The target is an Hpt domain-containing protein from Eubacteriales.

Target sequence: MTLQECYEKLGGDYGAVSSRLPSEKFIQKYVLKFAEDKTMELLESSFEGGNFDEAFRAAHTIKGMCQNLSFARLEKSSSALTEALRGGRSPEAPELLQRVREDYELTADTIKEYKSGL

Starting nanobody, numbered sequentially along the chain: QVQLQESGGGSVQAGGSLKLSCAASGRVSDWDAMGWFRQAPGQDREFVATIFDDEGTDYADSVKGRFTISRDNAKNTGYLQMNSLKPEDTAVYYCAAFPLFGLAQSGNGFYWGQGTQVTVSS

All structures and binding effects described here are computed, and none has been measured.

The first mutant changes the binder's Phe52 to Met, Asp58 to Met and Ala104 to Asn. In CDR2, Phe52 rests against the target's Phe26, Lys29 and Tyr30, while Asp58 hydrogen-bonds to Ser23 and touches Lys25; Ala104 in CDR3 has no lasting contact. The mutant's predicted grip is looser than before. No reliable pose emerges, and the lost ring and the lost carboxylate are both plausible causes. The starting design remains the template for further swaps.

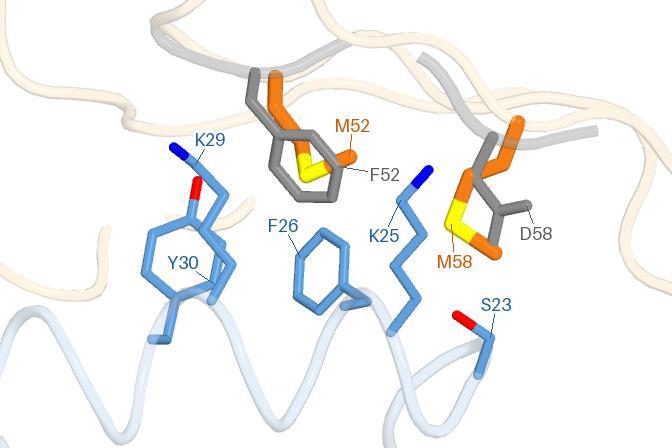
Phe52 to Met and Asp58 to Met beside target Ser23, Lys25, Phe26, Lys29 and Tyr30, with old side chains gray, new ones orange and target residues blue. The close-ups each come from a single predicted structure, whose polar contacts are dashed; the text follows the consensus of the predictions, so the two can differ.

The next mutant combines Asp53 to Glu with Asp58 to Ser. Asp53, in CDR2, forms a salt bridge with the target's Lys33. Modelled binding is far weaker, and the pose is uncertain. Glu keeps the charge but lengthens the reach, while Ser drops a charge near target Lys25; either could be responsible.

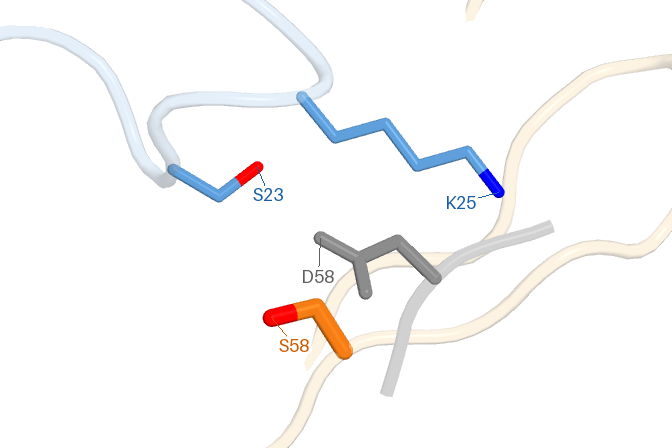
Asp58 to Ser, with target Ser23 and Lys25.

Asp32 to Asn comes with Asp54 to Tyr. Asp32 in CDR1 meets the target's Tyr30 through packing and a backbone hydrogen bond, and Asp54 in CDR2 pairs with its Lys29. This mutant is predicted to perform far worse than the template and cannot be placed reliably. Removing negative charge opposite a lysine-rich helix is a likely reason.

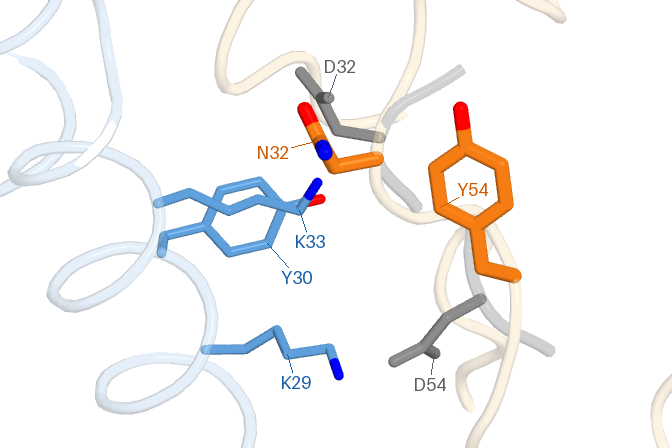
Asp32 to Asn and Asp54 to Tyr, laid onto the earlier pose by target Lys29, Tyr30 and Lys33.

Phe52 to Trp enlarges the ring beside the target's Phe26 and Tyr30, and Phe110 to Lys replaces a CDR3 residue lying against its Leu21. Bearing these swaps, the binder is expected to bind less strongly. Its pose is unresolved. Trp may crowd the site, or Lys may suit a nonpolar neighbor poorly.

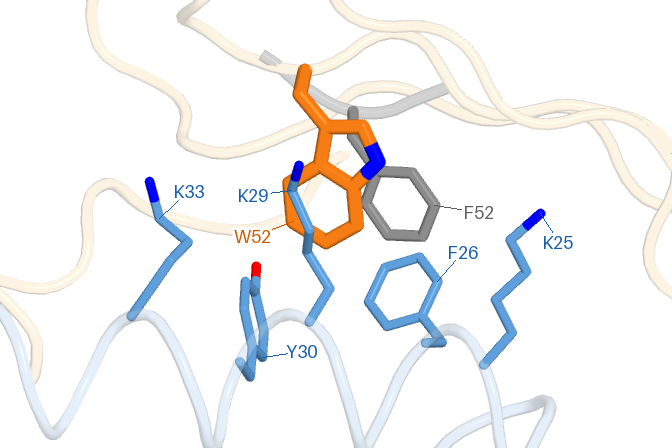
Phe52 to Trp, facing target Phe26, Lys29 and Tyr30.

Phe98 to Ile is tested alone. This CDR3 residue leans on the target's Phe26, and its backbone hydrogen-bonds to Tyr30. The computed grip is about as tight as before. Ile keeps the Phe26 contact but loses the hydrogen bond, while binder Asp32 gains a salt bridge to Lys33 and Phe101 reaches target Phe34. A sizeable aliphatic group seems adequate here, but the template keeps Phe.

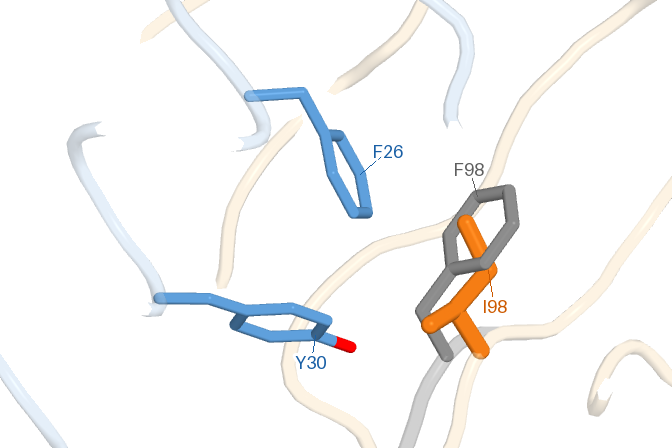
Phe98 to Ile, with target Phe26 and Tyr30.

Asp54 to Trp replaces the salt-bridge partner of the target's Lys29 with a large ring. The prediction is weaker binding, with no trustworthy pose. This lone swap suggests that an aromatic face is a poor substitute for the charge pair.

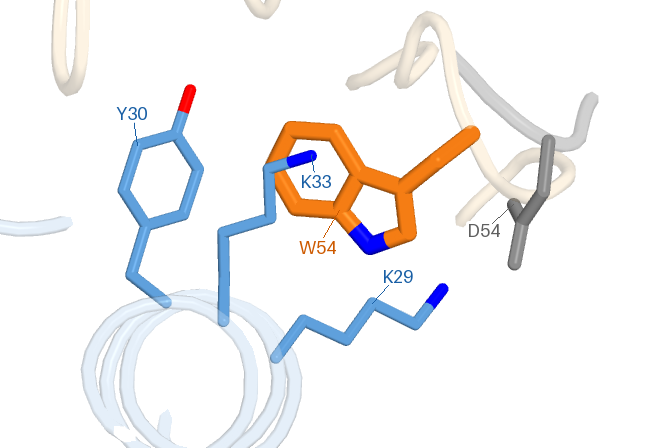
Asp54 to Trp, near target Lys29, Tyr30 and Lys33.

Phe52 to Tyr joins Phe98 to Ile, altering two residues that touch the target's Phe26. The modelled mutant performs worse than the template, and its placement is unclear. Since Ile98 alone is tolerated, suspicion falls on the added hydroxyl at 52, or on the combination.

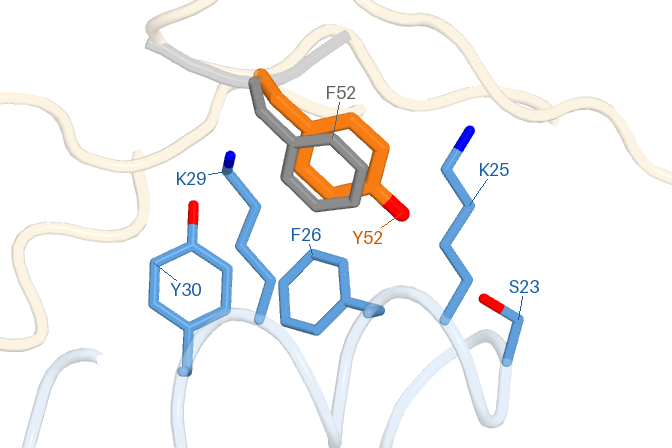
Phe52 to Tyr, among target Lys25, Phe26, Lys29 and Tyr30.

Two CDR3 swaps follow: Phe101 to Leu, at a position touching the target's Met65, and Gln105 to Glu, which starts without a stable partner. With them, the binder's predicted strength is essentially unchanged. Leu101 nestles among target Tyr30, Phe34, Met65 and Leu69, and Glu105 grazes His60. Leu appears to fit this hydrophobic patch, but the wider contact brings no clear gain, and neither swap is kept.

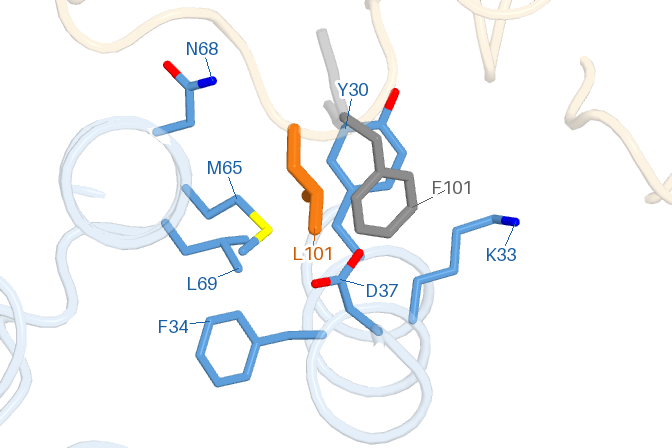
Phe101 to Leu, with target Tyr30, Phe34, Met65 and Leu69.

Phe98 to Ala trims the side chain resting on the target's Phe26 to a methyl group. The predicted grip is much looser, and no convincing pose forms. Given that Ile serves here, the position probably needs hydrophobic bulk more than aromaticity.

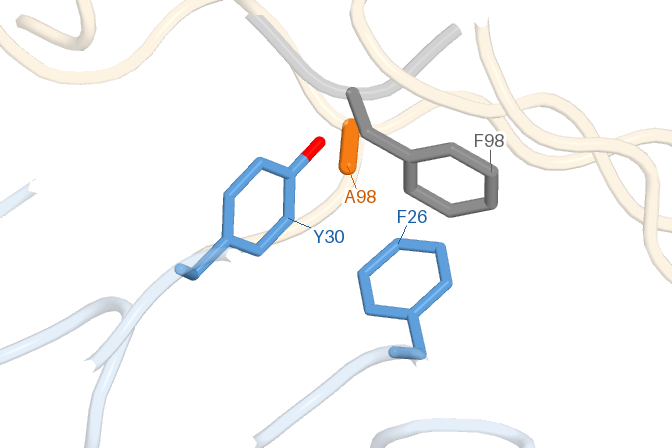
Phe98 to Ala, beside target Phe26 and Tyr30.

Asp32 to Glu, Asp53 to Leu and Phe110 to Leu alter the binder's contacts with target Tyr30, Lys33 and Leu21, respectively. This mutant is expected to bind less strongly. Its pose is uncertain, and although Leu53 cannot form a salt bridge, blame cannot be assigned to one swap.

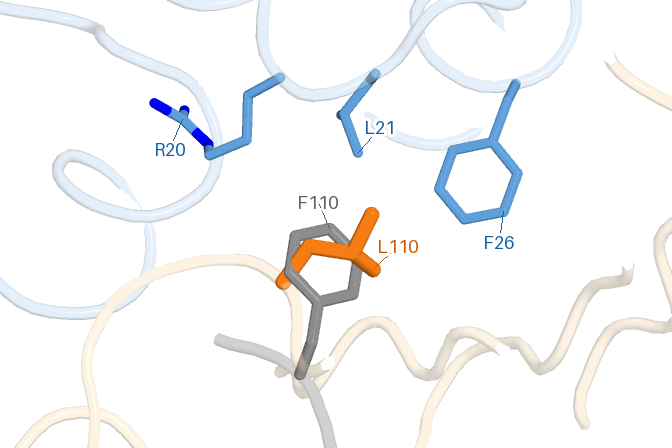
Phe110 to Leu, near target Arg20, Leu21 and Phe26.

Asp58 to Asn changes the carboxylate beside the target's Ser23 and Lys25 into an amide. In the prediction it performs worse than the template and lacks a dependable pose. Asn has nearly the same shape, so the charge probably matters, consistent with the mutants carrying Met or Ser here.

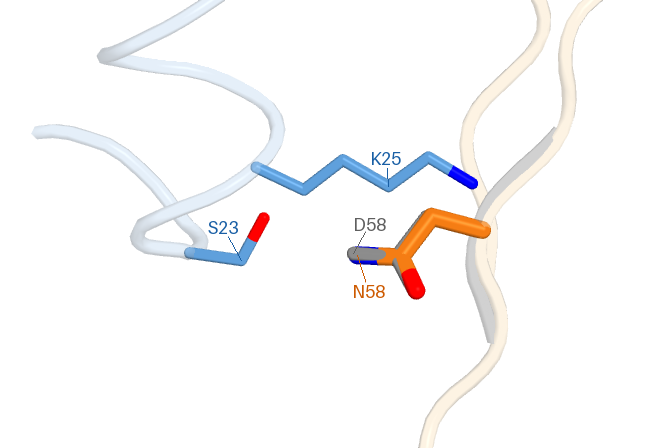
Asp58 to Asn, laid onto the earlier pose by target Ser23 and Lys25.

Gly107 to His adds a side chain at a CDR3 position with no persistent target contact. Carrying it, the binder is predicted to bind about as strongly. His finds no partner either, which may explain the indifference, although binder Asp32 picks up Lys33 and Phe110 picks up Pro22. The template is unchanged.

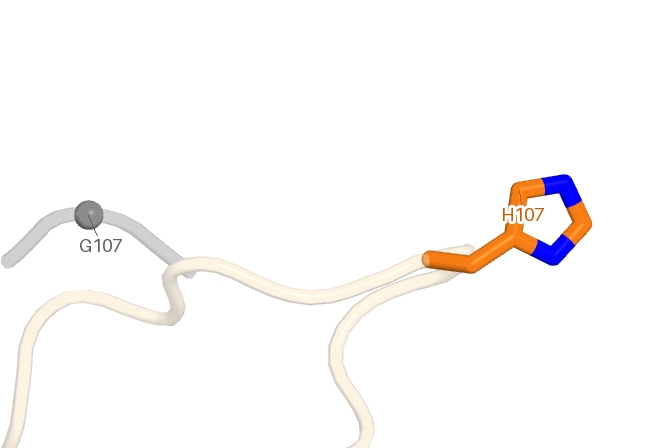
Gly107 to His, with the old binder laid onto the new pose and no target residue close enough to draw.

Gly56 to Asp in CDR2 is paired with Ala104 to Gly in CDR3. Neither old residue touches the target consistently. The modelled grip is tighter than before. Asp56 forms salt bridges with target Lys25 and Lys29 and also lies against Lys29, whereas Gly104 only brushes His60. The new charge pairing is the likelier cause, though it is not tested alone. This mutant becomes the template.

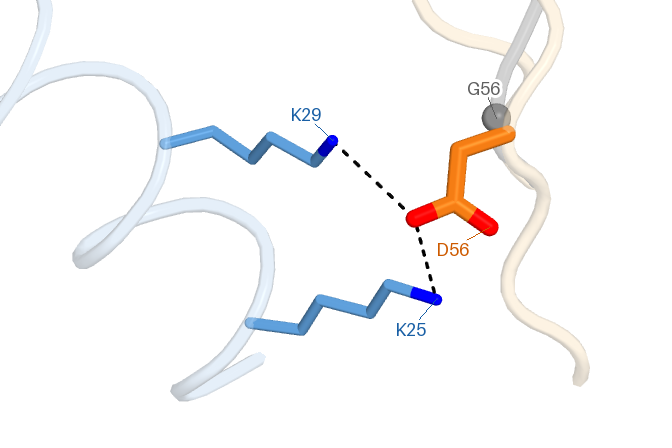
Gly56 to Asp, with target Lys25 and Lys29.

On this template, Asp54 to Asn accompanies Leu100 to Val. Asp54 pairs with the target's Lys29, and Leu100 in CDR3 touches its Tyr30 and Lys33. Binding is predicted to weaken. Asn54 barely reaches Lys29, and Val100 loses steady contact. Binder Ala33 lets go of Tyr30 and Asp56 stops packing against Lys29, although Asp32 gains Lys33 and Phe101 gains Tyr30. The lost salt bridge fits the other results at 54, but the shorter Val may contribute.

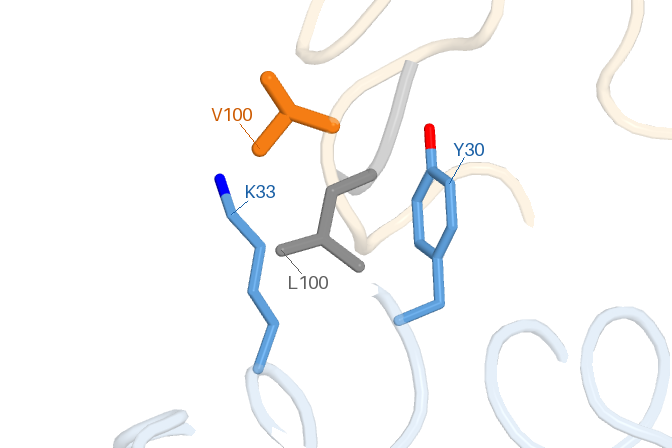
Leu100 to Val, near target Tyr30 and Lys33.

Another mutant combines Trp31 to Ile, Phe101 to Leu and Gly109 to Leu. Trp31 in CDR1 has no regular partner, Phe101 in this template touches the target's Asp37, and Gly109 in CDR3 just skims its Asn68. The mutant is computed to outperform the template. Ile31 stays clear of the target, Leu101 settles against Phe34, Met65 and Leu69, and Leu109 lies along Arg20 and Asn68. Binder Asp32 gains a hydrogen bond to Tyr30 and a salt bridge to Lys33, while Ala33 loses Phe26 and Tyr30. Broader CDR3 packing probably helps, though no swap is isolated and Leu101 earlier appeared in a neutral pair. All three are carried forward.

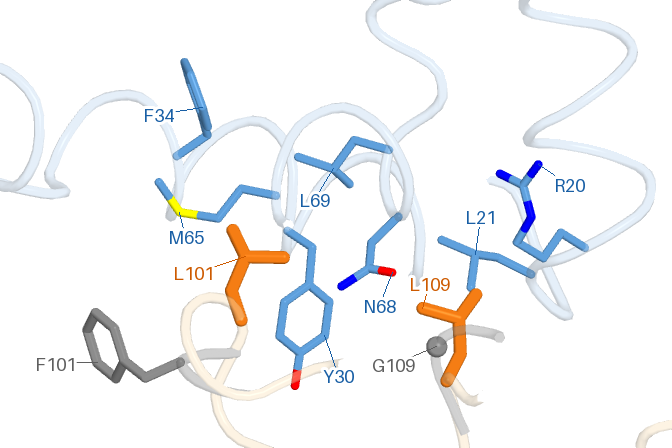
Phe101 to Leu and Gly109 to Leu, with target Arg20, Phe34, Met65, Asn68 and Leu69.

Leu100 to Val is now tried alone, in a template where Leu100 has no lasting target contact. Bearing this swap, the binder is predicted to bind more strongly. Val makes no steady contact either, but binder Ala33 regains Phe26, Phe98 reaches Leu21 and Leu101 reaches Asn68. The effect seems indirect, perhaps through the way CDR3 settles. Val also featured in a weaker mutant, but alongside Asn54 and in a template where Leu100 still touched the target. This time it is kept.

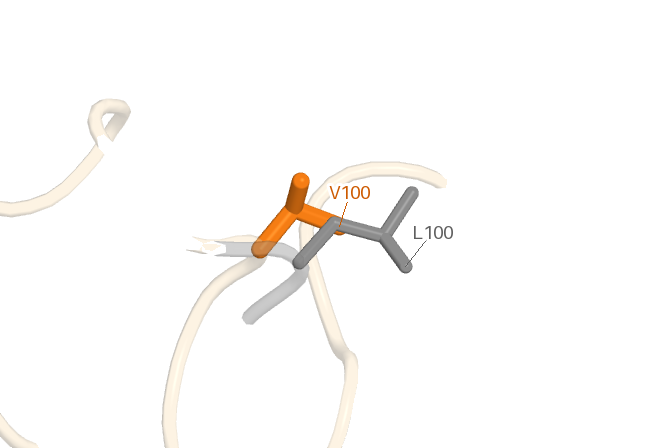
Leu100 to Val, with no target residue close enough to draw.

The best design thus carries Trp31 to Ile, Gly56 to Asp, Leu100 to Val, Phe101 to Leu, Ala104 to Gly and Gly109 to Leu. It is predicted to bind far better than the start, with a confidently modelled interface.

Final sequence: QVQLQESGGGSVQAGGSLKLSCAASGRVSDIDAMGWFRQAPGQDREFVATIFDDEDTDYADSVKGRFTISRDNAKNTGYLQMNSLKPEDTAVYYCAAFPVLGLGQSGNLFYWGQGTQVTVSS

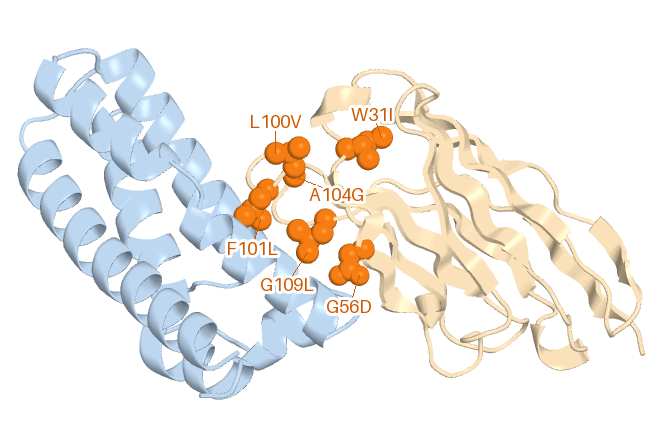
The final complex, with the target pale blue, the binder pale orange and side chains that differ from the start as orange spheres.

The predictions favor a binder that meets the target's helical lysines with carboxylates: Asp56 for Lys25 and Lys29, Asp54 for Lys29, Asp32 and Asp53 for Lys33, and Asp58 beside Ser23 and Lys25. They favor Phe52 and a bulky hydrophobic residue at 98 against the target's Phe26 and Tyr30, with Phe110 and the framework's Phe37 and Phe47 covering its Leu21–Pro22 loop. In CDR3, the preferred combination puts Leu101 in the patch around Phe34, Met65 and Leu69, Leu109 by Arg20 and Asn68, and the smaller Val at 100 once those are in place. The clearest things to avoid are losing the charge at 54 or 58 and shrinking 98 to Ala. Replacing Asp32, Phe52, Asp53 or Phe110 also looks unfavorable, though that evidence comes only from combined swaps.